# Shaping a minibinder for an archaeal methyltransferase domain

The surface in question lies on a methyltransferase domain protein from Archaea, where a helical stretch near the start of the chain meets a strand and loop near its end. The binder is a 63-residue minibinder.

Target sequence: MSKSDPCNKYPITKYLINKIPSINKKSITVLDLGIGEGDFGAIIKKKVKKNIKLTGVEIWKPYKHPQWKFYDTIYFEDIRTFLKNNKKKYDCVLLIDIIEHFNKRDGTRILSEIIKKANVFVVISTPITPYPQRDYNGNPYEKHKYFWSDTSLRGMDFRRIFIKRVYTYSKNPKYAHLGIYVLEKVIK

Starting binder: MIVKVEVIRNGKKQIVELDINDNGIPRVLNLKGVLVYWMVEEDNKKELEILYKDGSEVIIPLK

In silico complex, binder last:
């Protein structure tokens, strides 16, 4: 159990570590959209005892980190371009702390595309209370462009997908609440 | 709204105080020893999970 991130990431990693091994396949494909320094790829490869084919997408090359070695493939491009040009499906799709960096139209399209590309589940996380952020560590792609509400995220296509929602509250009262949304595909 | 919930943690009774907003989202008022907490909502069931720095965990069913 990692202690390096005491607030927002623990529920996500707990879900991933428990859910991915339950997939009854010898080789499991995972798409990690906006990998940053590769923290989630490292956790998956270190903690999940399954053959994982891990694909990352990251536009900001200065995030390069030794943990990128855990990804079998990394595409250095905009998530929108990747999703438009890549027709492959993945068992698991991650969009962790990414969607708030796109305007409403683009974010809505990204969400629709990742739901179509996932065979088993999608994990989405984003602040669900107002939380201004400019550049972060000199990265202009970290600016917040659109605020997603819990109501709007709950309204997306509920009738056909089991949805697991996780609300996280930081112990610092100044931090935004994080919405963590898991969309598990209905088993026919 | 402030709610006091009795739980068993490390074999002892203790009180967890929650401030639950109009949307039903809880805030834990006493963070001493708390590492992180979150609410899980699944199939119309809500649970508050609190993970403490000592590794213990408390699960509180909500409405």
């Amino acid at each position: 159990m990692s202690k390096s991130d005491p607030c927002n990431k623990y529920p996500i990693t707990k879900y991933l570590i428990n859910k991915i091994p339950s997939i009854n396949k010898k080789s499991i494909t995972v798409l990690d959209l906006g990998i940053g320094e590769g923290d989630f790829g490292a956790i998956i490869k270190k903690k999940v005892k399954k053959n994982i084919k891990l694909t990352g997408v990251e536009i900001w090359k200065p995030y390069k980190h030794p943990q990128w070695k855990f990804y079998d493939t990394i595409y250095f491009e905009d998530i929108r371009t990747f999703l438009k040009n890549n027709k492959k499906k993945y068992d698991c799709v991650l969009l962790i702390d990414i969607i708030e960096h796109f305007n409403k139209r683009d974010g809505t399209r990204i969400l629709s595309e990742i739901i179509k590309k996932a065979n088993v589940f999608v994990v989405i996380s984003t602040p669900i209370t107002p939380y201004p952020q400019r550049d972060y560590n000199g990265n202009p792609y970290e600016k917040h462009k659109y605020f997603w509400s819990d109501t709007s995220l709950r309204g997306m296509d509920f009738r056909r997908i089991f949805i697991k929602r996780v609300y996280t509250y930081s112990k610092n009262p100044k931090y935004a609440h994080l919405g963590i949304y898991v969309l598990e595909k209905v088993i026919k | 709204m402030i709610v006091k919930v009795e739980v068993i943690r490390n074999g002892k009774k203790q009180i967890v105080e929650l401030d639950i907003n109009d949307n039903g989202i809880p805030r834990v008022l006493n963070l001493k020893g708390v590492l992180v907490y979150w609410m899980v909502e699944e199939d119309n069931k809500k649970e508050l999970e609190i993970l403490y720095k000592d590794g213990s965990e408390v699960i509180i069913p909500l409405k």

All structures and outcomes here are computed, judged at the modelled interface rather than measured. Each design mutates the best design so far, initially the starting binder. That binder has no reliable placement on the target, so its residues have no contacts to report.

## The binder's fourth strand and nearby loops

Design 1. What does D43L do, replacing an acid with a hydrophobic side chain in the loop after strand 4?

Prediction: It underperforms the start in silico. The binder's position stays uncertain, so no contact explains the drop.

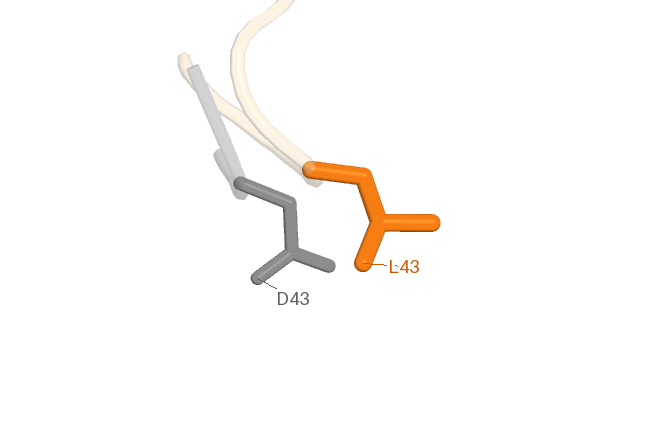
D43L, with the old binder overlaid on the new pose and no target residue near enough to draw; close-ups show old side chains in gray, new ones in orange and target residues in blue. The close-ups each come from a single predicted structure, whose polar contacts are dashed; the discussion ignores those that don't recur across predictions.

Design 2. How does the binder respond to L31W in a loop, with V36R and W38Y on strand 4?

Prediction: Predicted affinity falls, and no dependable pose emerges. Burying arginine in place of valine could be costly, but the mutations cannot be separated.

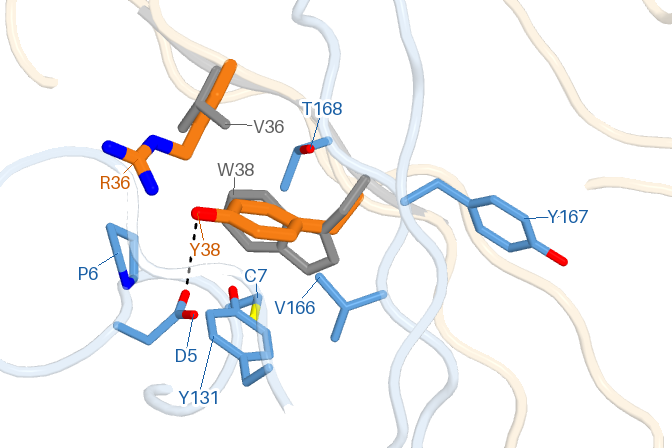
W38Y and V36R near target C7, V166, Y167 and T168, with the old binder overlaid on the new pose.

Design 3. What follows from E41Q, which removes a charge from strand 4 while keeping a similar shape?

Prediction: The mutation is predicted to impair binding. Neutralizing this position is not enough to settle the binder on the target.

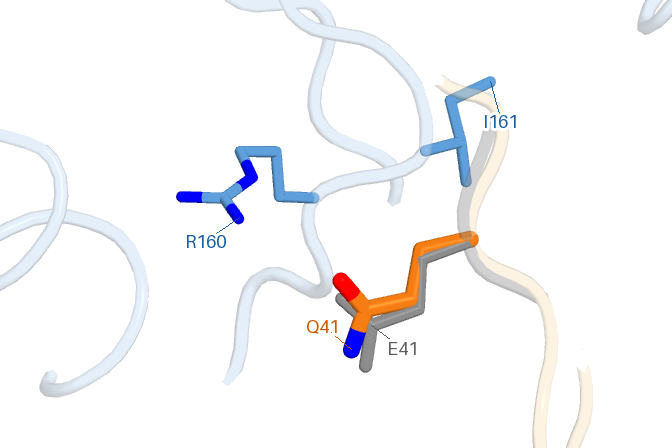
E41Q near target R160 and I161, with the old binder overlaid on the new pose.

## Across the binder's sheet

Design 4. What happens with I25V and R27F on strand 3, plus Y37N on strand 4?

Prediction: This design underperforms in silico and remains unplaced. Asparagine offers less packing surface than tyrosine, though its role here is unknown.

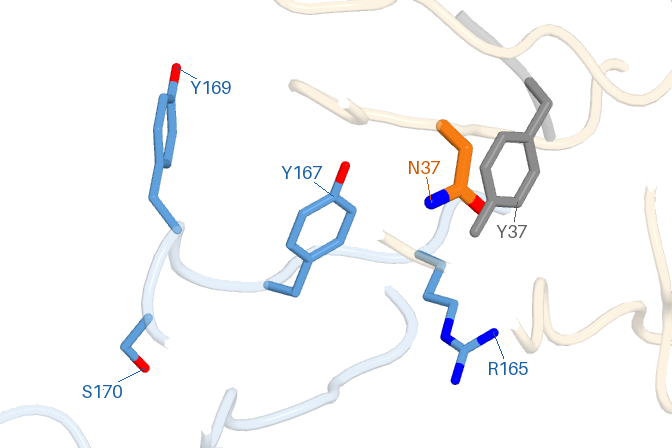
Y37N with target R165, Y167, Y169 and S170.

Design 5. How does E41Q fare alongside V36I on the same strand and D43V in the following loop?

Prediction: Predicted affinity falls. Removing both acids and adding hydrophobic bulk yields no trustworthy interface.

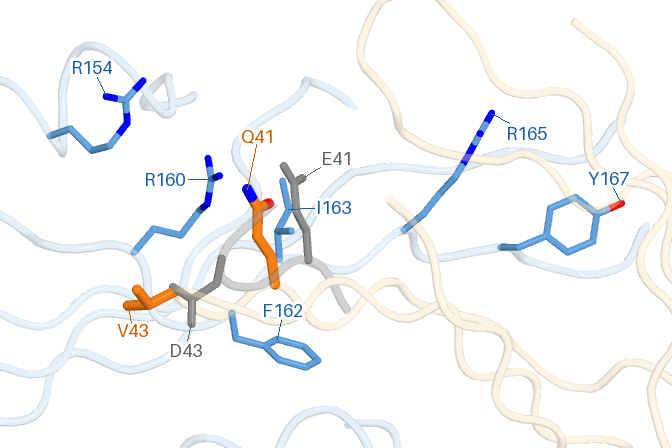
E41Q and D43V with target F162, I163, R165 and Y167.

Design 6. What is the effect of W38Q, exchanging a large aromatic ring on strand 4 for a polar amide?

Prediction: It is expected to impair binding. Lost packing surface is a possible cause, but neither version docks clearly enough to tell.

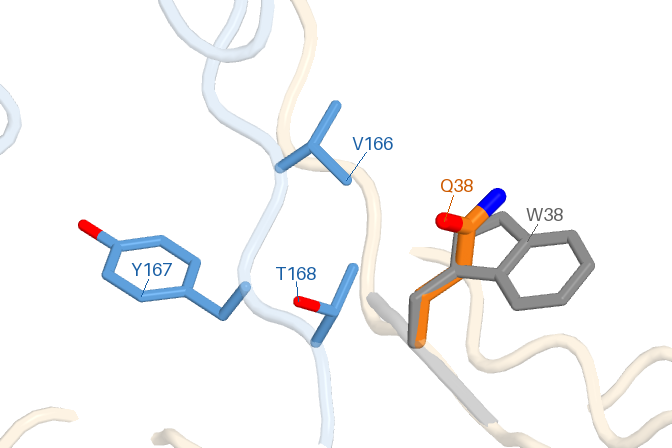
W38Q near target V166, Y167 and T168, with the old binder overlaid on the new pose.

Design 7. What does E49P do in place of an acid on strand 5?

Prediction: The variant underperforms in silico, again without a settled pose. Proline lacks a backbone NH and may disturb the binder's own sheet.

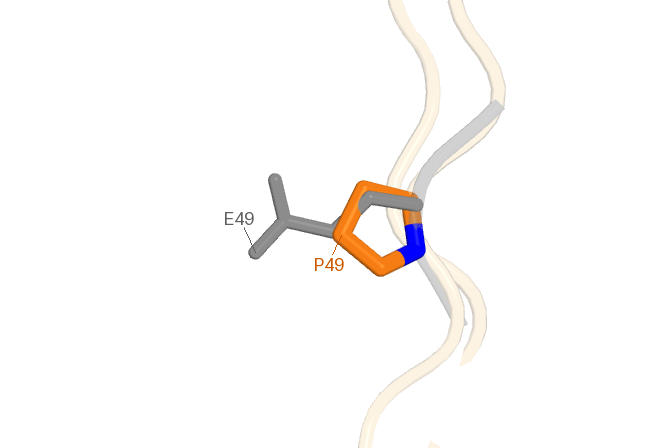
E49P, with the old binder overlaid on the new pose and no target residue in drawing range.

Design 8. How do R27F on strand 3, E41W on strand 4 and D43I in the loop act together?

Prediction: Predicted affinity falls. Trading these charges for bulky, oily side chains leaves the placement unresolved.

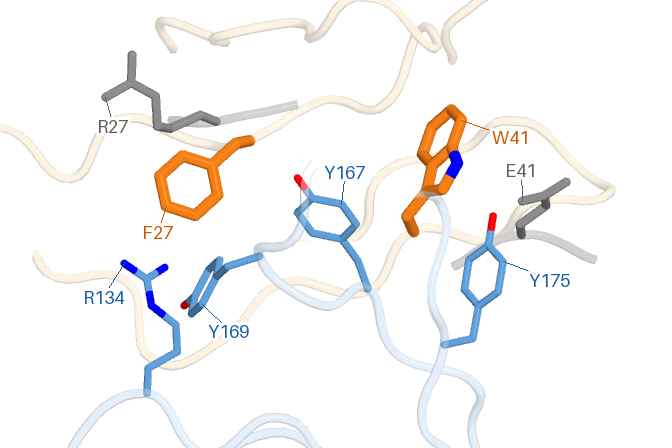
E41W and R27F near target R134, Y167, Y169 and Y175, with the old binder overlaid on the new pose.

Design 9. What comes of R27Y on strand 3, combined with M39Q and E41D on strand 4?

Prediction: The set is predicted to impair binding, with no reliable contacts to explain why. The starting binder remains the best design so far.

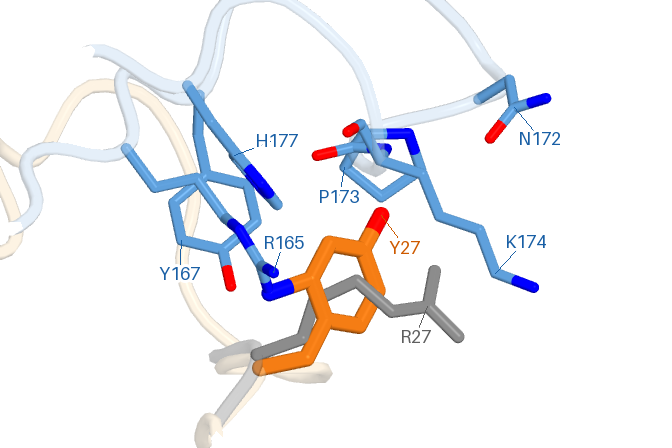
R27Y near target R165, Y167, N172 and P173, with the old binder overlaid on the new pose.

Design 10. What results from N21D on strand 2, I25H on strand 3 and E41I on strand 4?

Prediction: Predicted affinity rises sharply, and a defined pose appears. Binder I41 forms backbone hydrogen bonding with target R165 and rests against R165 and Y167. Binder H25 lies against target Y167 and Y169 and hydrogen-bonds to Y169, while D21 makes no lasting contact.

Isoleucine favors strand geometry and may help the backbones pair, while histidine offers tyrosine both a ring and a polar partner. No mutation is isolated, and all three carry forward.

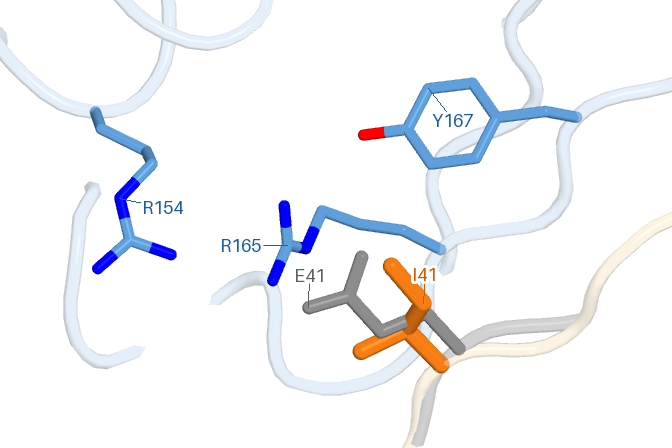
E41I with target R154, R165 and Y167.

## The target's helical patch and K171

Design 11. What about L35R, Y37I and D43E? On strand 4, binder L35 touches target C7 and makes a backbone hydrogen bond to K171. Binder Y37 pairs its backbone with target Y169 and leans on that residue, while D43 has no steady partner.

Prediction: The design underperforms by a wide margin in silico, and the defined pose is lost. Placing a charge by C7 or removing the ring beside Y169 could each undermine the strand pairing.

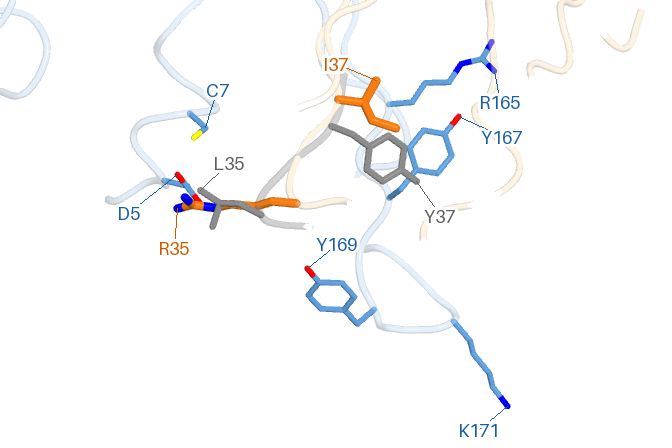
Y37I and L35R with target C7, Y167, Y169 and K171.

Design 12. How do V34R, K53Y and E57A change things? In the binder's loops, V34 makes a backbone hydrogen bond to target K171, and K53 sits near that same positive charge. Binder E57, on strand 6, forms a salt bridge with target K14.

Prediction: Predicted affinity falls steeply, and the placement becomes uncertain. Alanine cannot keep the salt bridge, and R34 may repel K171, perhaps outweighing any relief from removing K53.

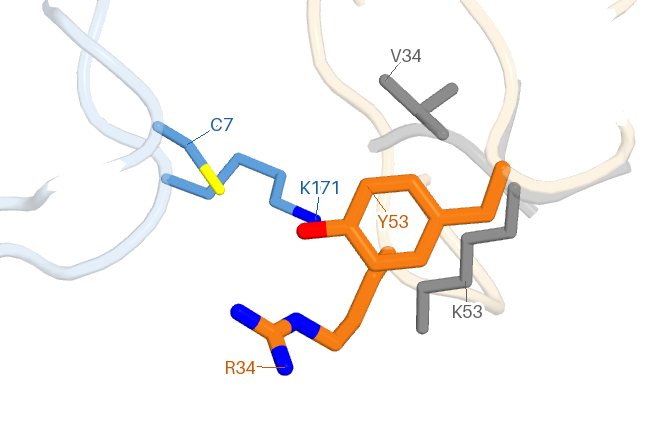
V34R and K53Y near target C7 and K171, with the variant overlaid on the earlier design's pose.

## Along the target strand, from F162 to the K171 loop

Design 13. What does the charge reversal E47R do on strand 5, where binder E47 has no consistent target contact?

Prediction: It outperforms the best design so far in silico and is kept. R47 lies near target K164, a pairing of like charges that should be unfavorable, so the contacts do not explain the gain.

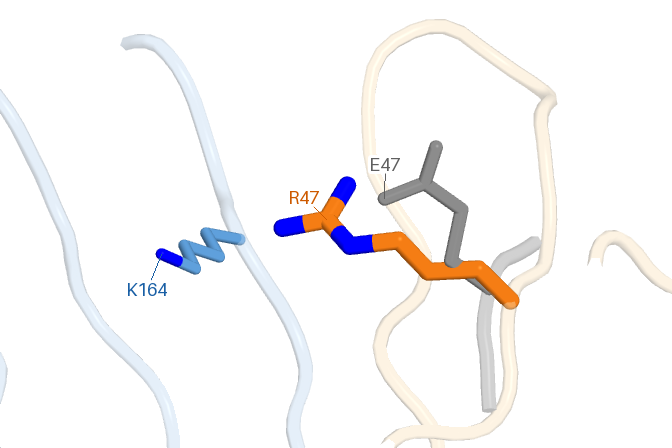
E47R with target K164.

Design 14. What follows from L31E, K32T and L35I? Binder L31 rests against target K171 and its loop neighbor K32 has no regular partner, while L35 contacts C7 and bonds to K171 through the backbone.

Prediction: These mutations are predicted to impair binding severely. E31 and T32 hold no steady contact, I35 only grazes C7 and loses the K171 bond, and binder K53 no longer lies near K171. Leucine's shape may matter at both sites: an opposite charge at 31 does not engage the lysine, and isoleucine branches closer to the backbone.

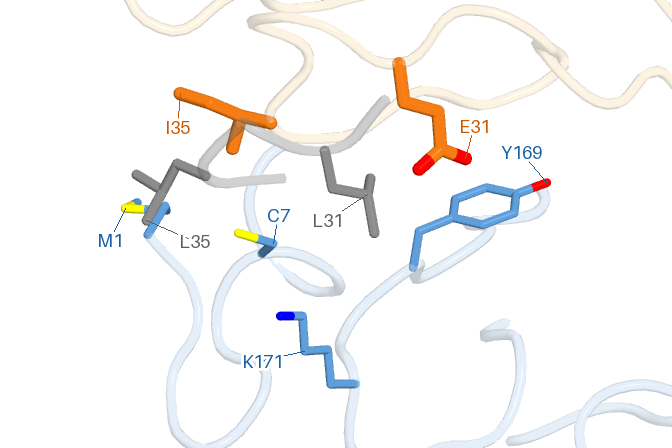
L35I and L31E with target C7, Y169 and K171.

Design 15. How does the binder take V40L, E42S and L51Y? On strand 4, V40 sits against target K164 and V166, and E42 against F162 and K164. Binder L51, on strand 5, meets target Y10.

Prediction: Predicted affinity falls a long way, and no reliable pose remains. Larger residues at 40 and 51 may crowd the interface, while serine gives up glutamate's reach and charge.

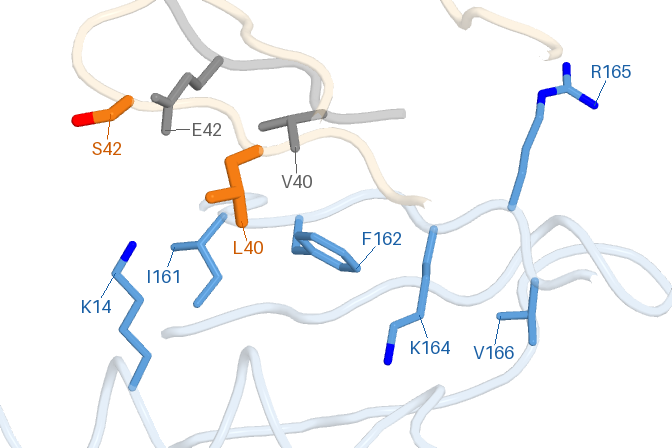
V40L and E42S with target K14, F162, K164 and V166.

Design 16. What do K32D, D43R and K46R do together? In the best design so far, binder D43 lies against target F162, while loop residue K32 and strand 5 residue K46 have no steady target contact.

Prediction: The combination outperforms in silico, and all three mutations carry forward. R43 keeps the F162 contact, while D32 and R46 find no partner. Arginine's long chain and flat, charged tip may suit an aromatic ring better than aspartate does, but the credit cannot be assigned.

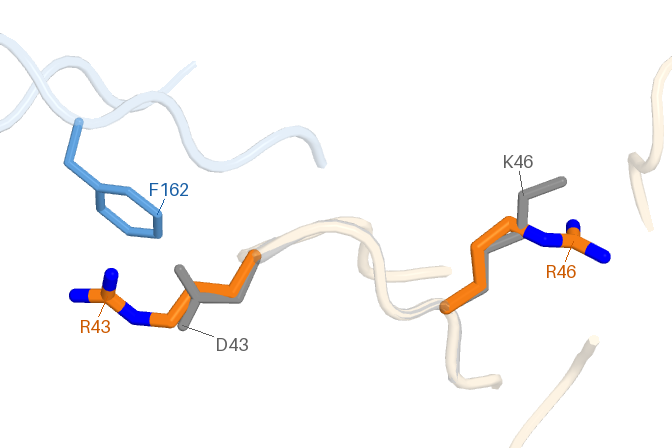
D43R and K46R with target F162.

Design 17. What is the effect of H25R, R43N and I59T? Binder H25 touches target Y167 and Y169, hydrogen-bonding to the latter, and R43 rests on F162. Binder I59, on strand 6, has no lasting target contact.

Prediction: Predicted affinity falls heavily. None of the new residues holds a steady contact. Binder P26 also leaves target Y169, L35 loses its bond to K171, and V36 leaves Y10. These wider losses suggest that removing anchors at 25 and 43 may let the whole sheet shift.

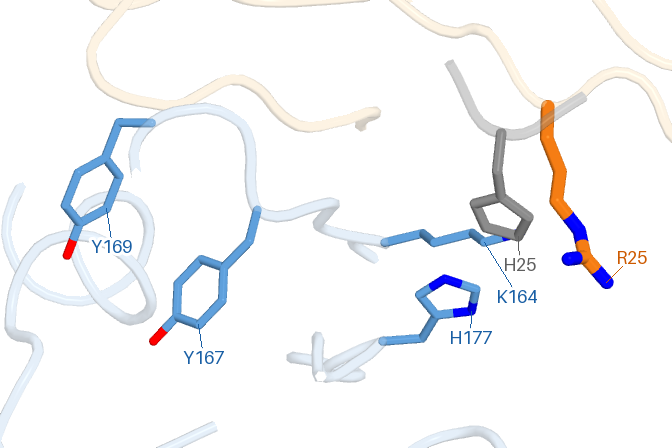
H25R with target K164, Y167, Y169 and H177.

Design 18. What happens with L31K, R43G and L51I, where the original binder residues rest against target K171, F162 and Y10, respectively?

Prediction: The design underperforms greatly in silico. K31 and I51 make no stable contact, and G43 scarcely reaches F162. Binder L35 moves from target C7 to Y10, V34 loses its bond to K171, and Y37 loses its backbone pairing with Y169. Charge repulsion, a missing side chain and altered branching could all contribute to this slippage.

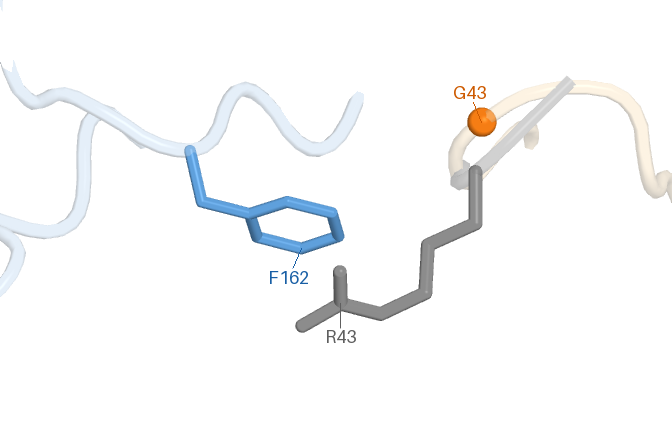
R43G with target F162.

## What the target asks of a binder

Design 16 is the best overall, with a confidently modelled interface and far higher predicted affinity than the start. It carries N21D, I25H, K32D, E41I, D43R, K46R and E47R.

Final binder: MIVKVEVIRNGKKQIVELDIDDNGHPRVLNLDGVLVYWMVIERNKRRLEILYKDGSEVIIPLK

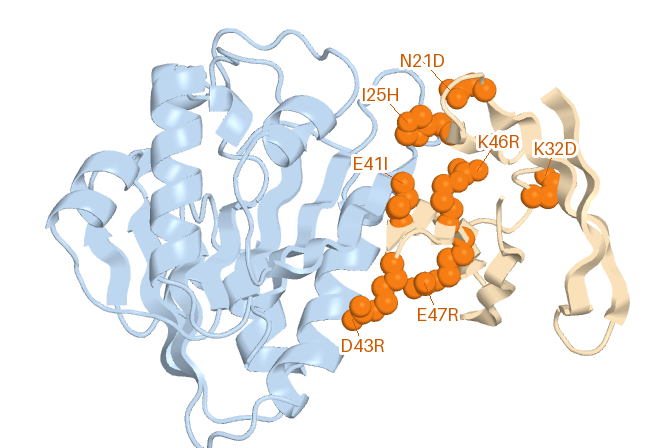
The final complex, with the target in pale blue, the binder in pale orange and side chains that differ from the start as orange spheres.

The predictions favor a binder strand that pairs with the target's backbone: binder Y37 with Y169, M39 with Y167, and I41 with R165. Backbone hydrogen bonds from binder V34 and L35 to target K171 secure one end. The target's Y167 and Y169 are covered by rings and hydrophobic side chains, from binder H25, P26, Y37, M39 and I41, with H25 adding a hydrogen bond.

The helical patch appears to want closely fitted hydrophobic residues. Binder L35 and V36 cover target C7, while V36, W38 and L51 meet Y10. Binder W38 also reaches target P11, V166 and T168, and V40 sits against K164 and V166.

At the margins, the favored design offers acids to the target's lysines: binder E49 and E57 to K14, and E42 to K164. It places leucine at 31 against target K171 and arginine at 43 against F162. Arginine at 47 is also favored, for reasons the contacts leave open.

The predictions argue against proline at 49 and glutamine at 38 or 41, each tested alone in the starting binder. More tentatively, because these mutations came in groups, they discourage charges at 31, 34 or 35, replacing the rings at 25 or 37, shortening 42 or 43, enlarging 40, removing the acid at 57, and reshaping the leucines at 35 or 51.